Biochemist: The target is a bacterial protein containing a response regulatory domain, and the sequence may cover just that domain: MSVATIVVVEDQPDNLKLLTTLLSLKGHQVVGLPNGDRLAEVMRTQKPVPDLVLLDIQLPGRDGYAVLEELKELPERSWKVVALTAHALPEDRARATAAGFDGYITKPIDVRTFPAEVARYLQPR

The starting design is a 66-residue minibinder: PSRAERREEFEDRALDLAARAFGQRSKDPAAAERTLRSLRDLLDEAAKDDDPEGLIFIRRLREHLQ

Predicted starting complex, target first:
Amino acid sequence: MSVATIVVVEDQPDNLKLLTTLLSLKGHQVVGLPNGDRLAEVMRTQKPVPDLVLLDIQLPGRDGYAVLEELKELPERSWKVVALTAHALPEDRARATAAGFDGYITKPIDVRTFPAEVARYLQPR
Amino acid sequence: PSRAERREEFEDRALDLAARAFGQRSKDPAAAERTLRSLRDLLDEAAKDDDPEGLIFIRRLREHLQ
Repeated sequence: MSVATIVVVEDQPDNLKLLTTLLSLKGHQVVGLPNGDRLAEVMRTQKPVPDLVLLDIQLPGRDGYAVLEELKELPERSWKVVALTAHALPEDRARATAAGFDGYITKPIDVRTFPAEVARYLQPR
Repeated sequence: PSRAERREEFEDRALDLAARAFGQRSKDPAAAERTLRSLRDLLDEAAKDDDPEGLIFIRRLREHLQ
């Protein structure tokens, strides 16, 4: 049962509130962002250093793949980046893996299983 | 059912209501308020039990409903 620092990028305020609530109830430190514009800055400055980013692929303006590419330019890669998406098809998963996402969670999330699924990505390997 | 099983069922119900209310808020504010009232009633009733772990969950969830 690990406690971590998690950044959540989700443009829908109600969804962001739900995700941050569920993770905070498990004791995680959670930083919610409405888009990817400040994500790289947060990853450089947040203390403790974030362990995981949950990144909505379907963001208005900049899609999550573009945001992921920006994160890849950072020198520190101690974190994992897990995609959030409404698209559950096998080709969507393959694209996320090929782009370099460490994992994939489909929306809408299941409140009963979501914290445990996130915790899987907080473990080594 | 054991105390732990009842607590887990209560927590699942509470989280389902919270998720529903959050998802309703922008689309149907009146429905969201009815759902939040149901959630608050559930939390108020559960808070009467002498269950310290349940009380921690209730306190934390209430903080996110503000």

Where does it sit on the target?

Structural biologist: The site is mostly helical. It offers the target's nonpolar Leu18, Leu22 and Leu25 alongside Asp14, Lys17, Thr21 and Lys26, with Val111 and Arg112 in a loop. The binder meets it with helices 1 and 3. Every structure and binding outcome here is computed, not measured. Each variant is built on and compared with the baseline, the best design so far.

Biochemist: Does F57W loosen the binder's hold on the target?

Structural biologist: Yes, the predicted hold is reduced. The binder's Phe57, in helix 3, rests against target Leu25. With tryptophan there is no reliable placement on the target, perhaps because the double ring is too bulky.

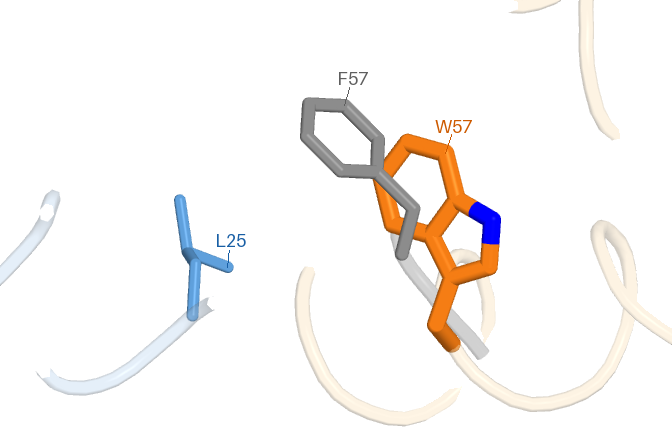
F57W overlaid on the earlier design's pose, with the old side chain gray, the new one orange and target Leu25 blue. Dashes in these pictures mark polar contacts in a single prediction; only those that persist from model to model count as bonds in the text.

Biochemist: If the binder carried F22M, would binding get stronger?

Structural biologist: No, it is predicted to weaken greatly. The binder's Phe22, in helix 1, lies against target Lys17 and Leu18, and methionine leaves the binding mode uncertain. A flexible chain may be a poor substitute for a flat ring over those side chains.

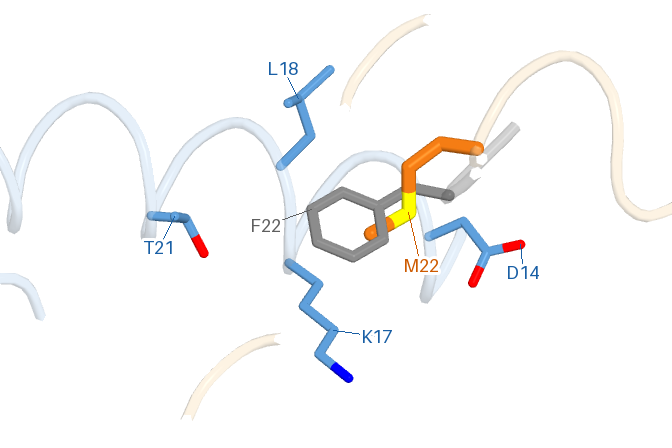
F22M with target Asp14, Lys17, Leu18 and Thr21.

Biochemist: What happens to binding with H64E?

Structural biologist: It is predicted to improve. The binder's His64, in helix 3, touches target Thr21 and makes a backbone hydrogen bond to target Lys17. Glutamate keeps both, adding a salt bridge to Lys17 and a hydrogen bond to Thr21. Its carboxylate seems well matched to that amine and hydroxyl. This becomes the baseline.

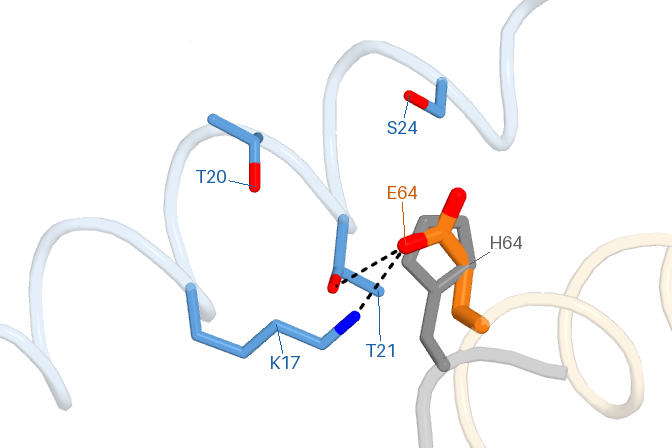
H64E with target Lys17, Thr20, Thr21 and Ser24.

Biochemist: Would R60H disrupt binding?

Structural biologist: Yes, modelled binding is severely disrupted. The binder's Arg60, in helix 3, leans on target Leu25 and hydrogen-bonds to its backbone. Histidine gives no dependable complex, plausibly because it is too short to do both jobs.

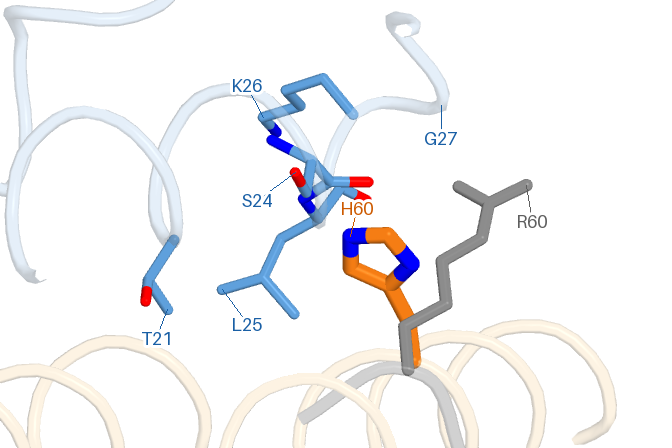
R60H overlaid on the earlier design's pose, near target Ser24, Leu25 and Lys26.

Biochemist: Should F57L be considered a gain-of-binding variant?

Structural biologist: No, it shows a large predicted loss. Leucine is still hydrophobic, yet the binder no longer settles into a clear position. Together with the tryptophan result, this suggests that the shape of a six-membered ring matters against target Leu25.

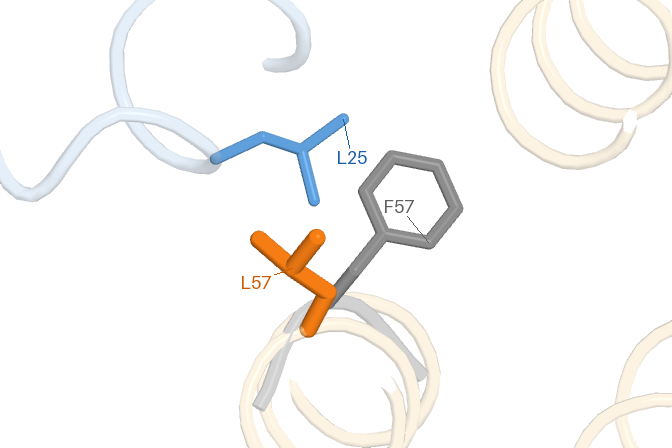
F57L overlaid on the earlier design's pose, beside target Leu25.

Biochemist: Would F22Y bind more weakly than the baseline, or more strongly?

Structural biologist: More weakly, by prediction. Tyrosine preserves the ring's contacts with target Lys17 and Leu18, but hydrogen-bonds to Thr21 where the baseline's phenylalanine packs against it. A new hydrogen bond need not be a gain, since polar groups must shed water to form one, though the contacts don't settle the cause here.

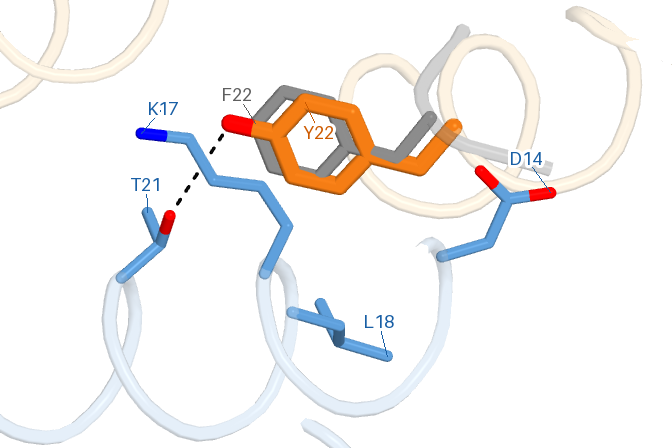
F22Y with target Asp14, Lys17, Leu18 and Thr21.

Biochemist: Does D12N/A18L/F22Y reduce the hold on the target?

Structural biologist: No, the predicted hold becomes firmer. All three lie in helix 1. The binder's Ala18 has no steady contact, whereas leucine there reaches the target's Leu18 and Thr21. Asn12 touches target Arg112, as aspartate does. Tyr22 stays on target Lys17 and Leu18 and trades Thr21 for Asp14, which the binder's Arg25 now also touches. The added leucine packing is a tempting explanation, since F22Y alone fares worse, but nothing isolates it. All three enter the baseline.

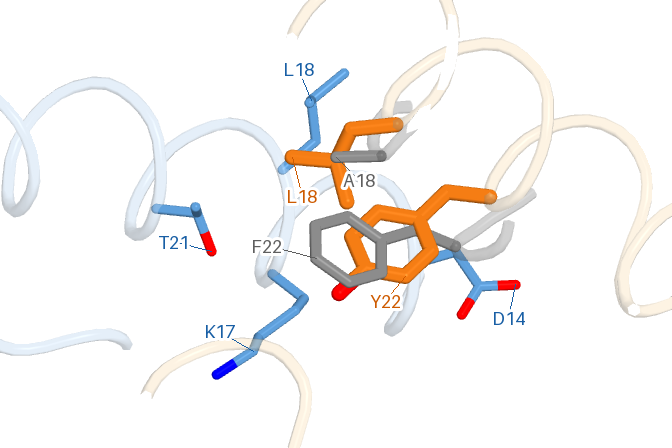
F22Y and A18L with target Asp14, Lys17, Leu18 and Thr21.

Biochemist: If the binder carried D16E, would it bind more tightly?

Structural biologist: No, computed binding stays about the same. Either acid at this helix 1 position forms a salt bridge with target Arg112, so the extra length seems to add little. The baseline keeps Asp16.

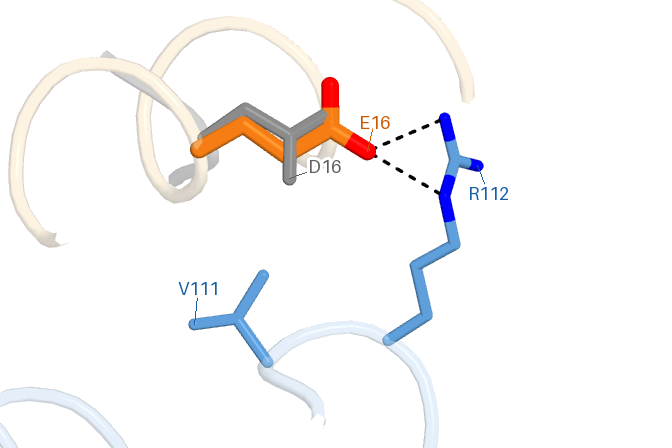
D16E with target Val111 and Arg112.

Biochemist: What happens when the binder carries L15A?

Structural biologist: Binding is expected to improve. The binder's Leu15, in helix 1, contacts target Leu22 and Val111, while alanine retains only Val111. Losing a contact doesn't explain a gain, but a smaller side chain may let the helix seat more comfortably. Ala15 is carried forward.

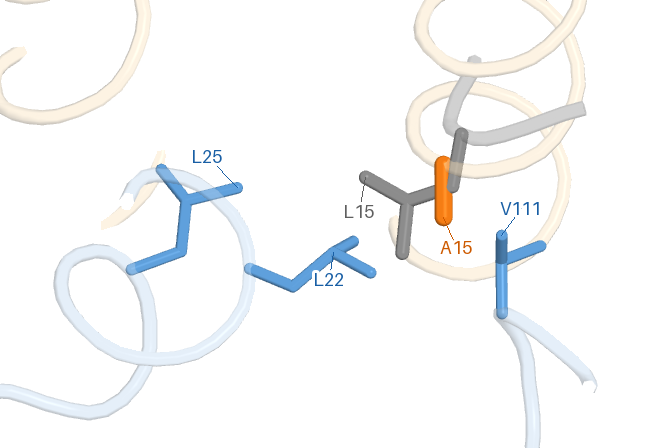
L15A with target Leu22, Leu25 and Val111.

Biochemist: Would E64H disturb binding?

Structural biologist: Yes, predicted binding suffers. Restoring histidine preserves the packing against target Thr21, but gives up the hydrogen bond to it and the salt bridge to target Lys17. That supports the value of a carboxylate here, even with helix 1 remodelled, and Glu64 stays.

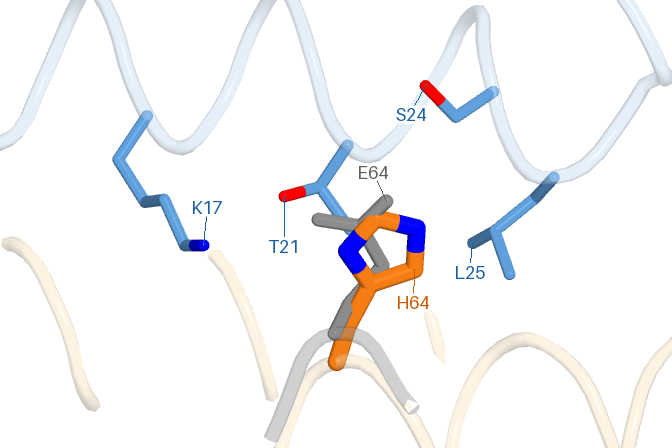
E64H with target Lys17, Thr21, Ser24 and Leu25.

Biochemist: Does E11Q/A15G/Y22F count as a gain of binding?

Structural biologist: No, it loses heavily in the prediction, with no trustworthy arrangement of the complex. In the baseline, Glu11 pairs with target Lys26, Ala15 touches target Val111, and Tyr22 covers target Lys17 and Leu18. The replacements remove a charge, a methyl group and a hydroxyl from helix 1. Glycine could also destabilize the helix, but the effects can't be separated.

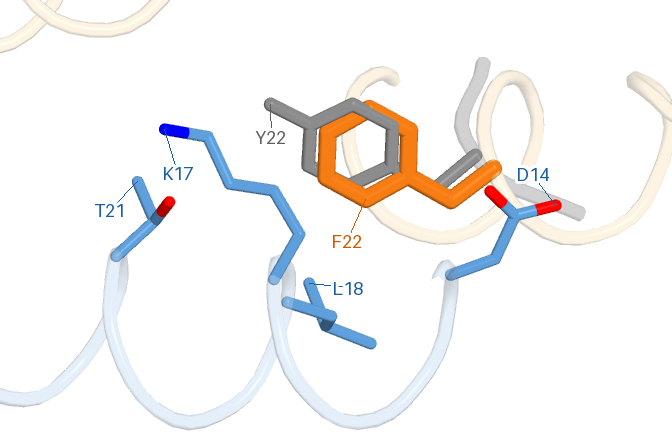
Y22F with target Asp14, Lys17, Leu18 and Thr21.

Biochemist: Would D16N/R60N/L61I be weaker than the baseline, or stronger?

Structural biologist: Far weaker, as modelled, and its position on the target is unresolved. The binder's Asp16 loses the charge that pairs with target Arg112. Arg60 becomes a much shorter residue, less able to reach the backbone of target Leu25, and Leu61, also against Leu25, becomes beta-branched. Any of these could contribute, although R60H already marks position 60 as sensitive.

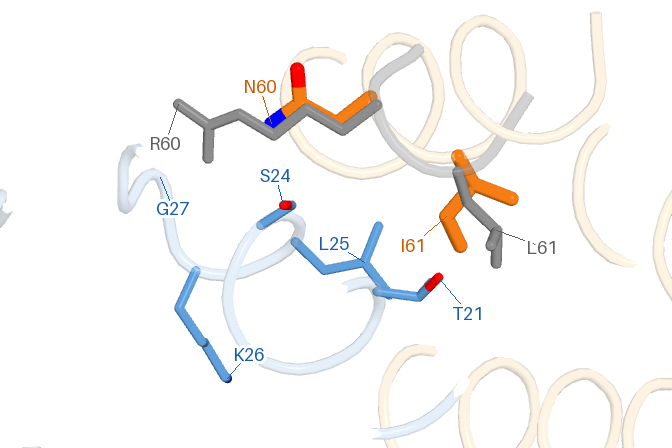
R60N and L61I with target Thr21, Ser24, Leu25, Lys26 and Gly27.

Biochemist: Does S38Q lessen the binder's grip?

Structural biologist: No, the predicted grip is essentially unaffected. Position 38 is in the binder's helix 2, where neither serine nor glutamine makes lasting contact with the target. The baseline keeps serine.

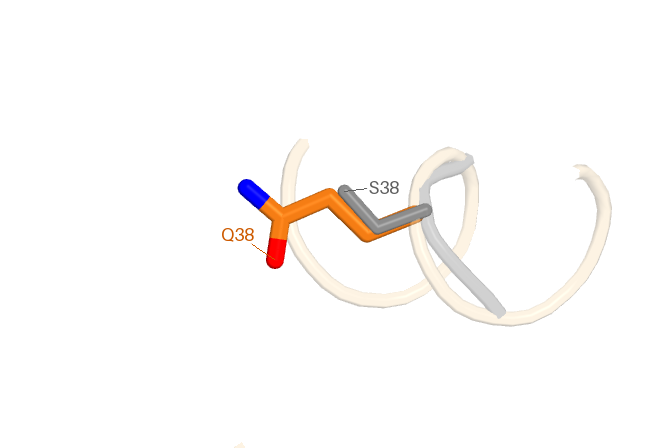
S38Q, with no target residue near enough to be drawn.

Biochemist: With E11Q alone, would binding get stronger?

Structural biologist: No, it is expected to stay about level. The salt bridge to target Lys26 goes, and glutamine only grazes that lysine. The pair seems dispensable, which points to A15G, Y22F or the combination as the trouble in E11Q/A15G/Y22F. Glu11 remains.

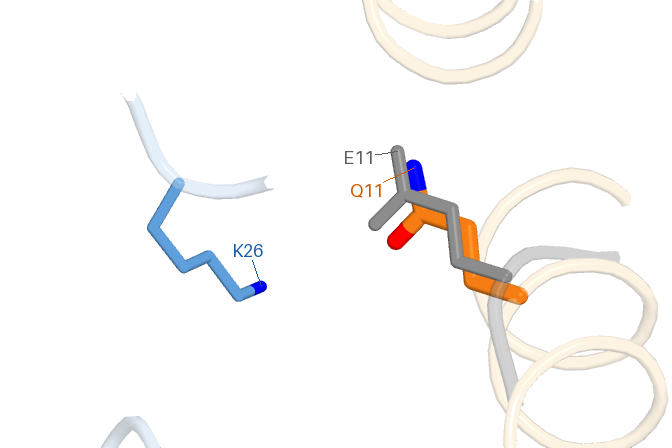
E11Q with target Lys26.

Biochemist: What does N12M do to binding?

Structural biologist: Binding is predicted to deteriorate. The binder's Asn12 sits against target Arg112, whereas methionine hardly meets it despite being longer. A short polar side chain may suit this charged neighbour better.

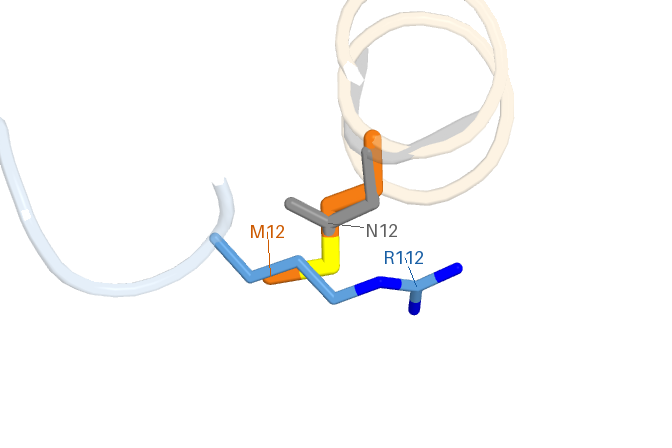
N12M with target Arg112.

Biochemist: Would L18H in the binder disrupt binding?

Structural biologist: Yes, the computed loss is large. The binder's Leu18 nestles against the target's Leu18 and Thr21, and with histidine no convincing complex emerges. A polar ring is probably a poor partner for the nonpolar surfaces of those side chains.

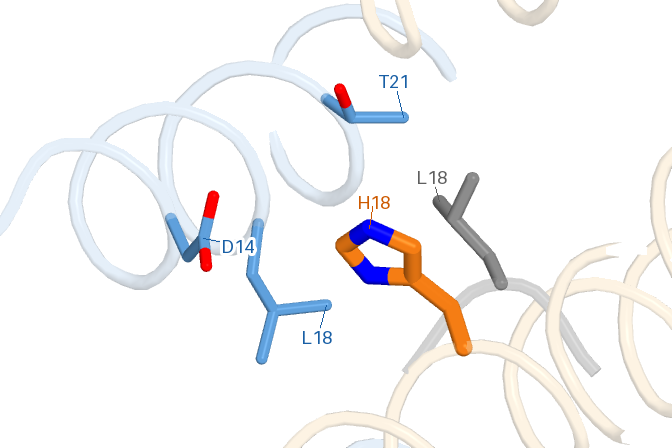
The binder's L18H with target Asp14, Leu18 and Thr21.

Biochemist: Is A19L a gain-of-binding variant?

Structural biologist: No, it loses predicted binding. The binder's Ala19, in helix 1, fits against target Leu18, but leucine contacts Val111 instead. Elsewhere, the binder's Leu18 loses the target's Leu18, and Glu64 loses its hydrogen bond to target Thr21. The added bulk appears to shift the wider interface.

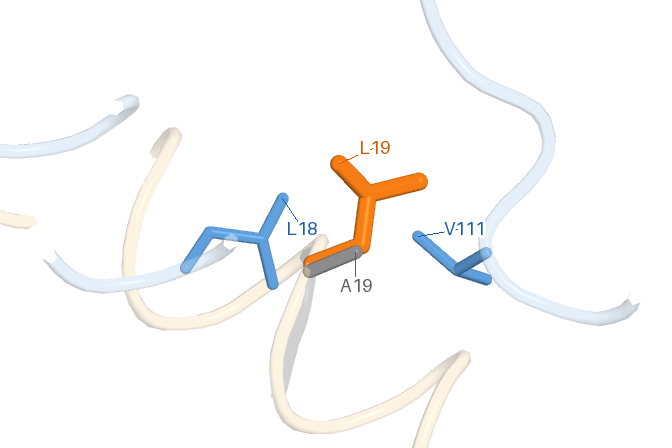
A19L with target Leu18 and Val111.

Biochemist: Would D16E/G54T/F57Y bind more weakly or more strongly than the baseline?

Structural biologist: More strongly, the prediction says, so it becomes the baseline. Glu16 keeps the salt bridge to target Arg112, and Tyr57 lies on target Leu25 as phenylalanine does. Position 54, in helix 3, has no consistent target contact either way. The contacts therefore don't explain the gain. Replacing glycine might steady the helix, and D16E alone is about neutral on an earlier baseline, but no single replacement can take the credit.

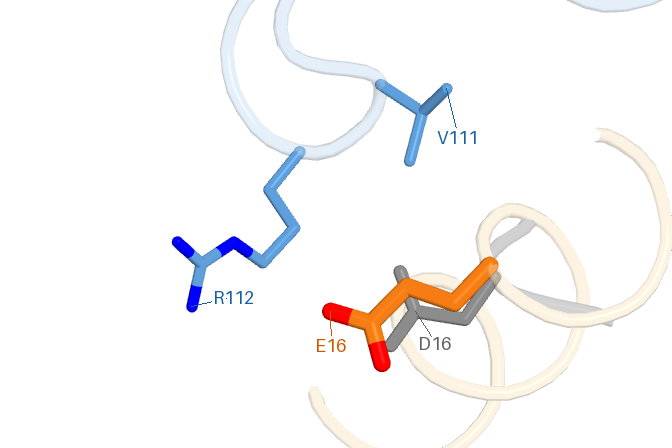
D16E with target Val111 and Arg112.

Biochemist: Which design is best overall?

Structural biologist: That one, which carries D12N/L15A/D16E/A18L/F22Y/G54T/F57Y/H64E. It is predicted to bind far better than the starting design, with a confidently modelled interface. Its sequence is: PSRAERREEFENRAAELLARAYGQRSKDPAAAERTLRSLRDLLDEAAKDDDPETLIYIRRLREELQ

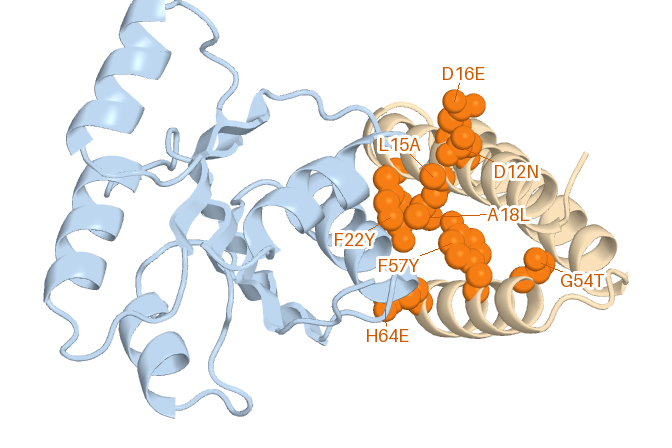
The whole final complex, with the target pale blue, the binder pale orange and side chains that differ from the start as orange spheres.

Biochemist: So what does this target want from a binder?

Structural biologist: On helix 1, the predictions favor leucine at 18 against target Leu18 and Thr21, and an aromatic ring at 22 over target Lys17 and Leu18. They prefer alanine to leucine at 15 and 19, facing target Val111 and Leu18. On helix 3, they favor surrounding target Leu25 with tyrosine or phenylalanine at 57 and arginine at 60, which also reaches its backbone. The binder's Leu61 joins them, though it is never varied alone.

Around that core, the best-supported charge pair is the binder's Glu64 with target Lys17. Target Arg112 is met by a short polar residue at 12 and either acid at 16. The binder's Arg25 pairs with target Asp14 in the final design but is untested, while Glu11's pairing with target Lys26 seems optional.

The predictions argue against methionine at 12 or 22, histidine at 18, 60 or 64, and leucine or tryptophan at 57. Tyrosine at 22 calls for care, since it fares worse alone and enters the best design only alongside other replacements.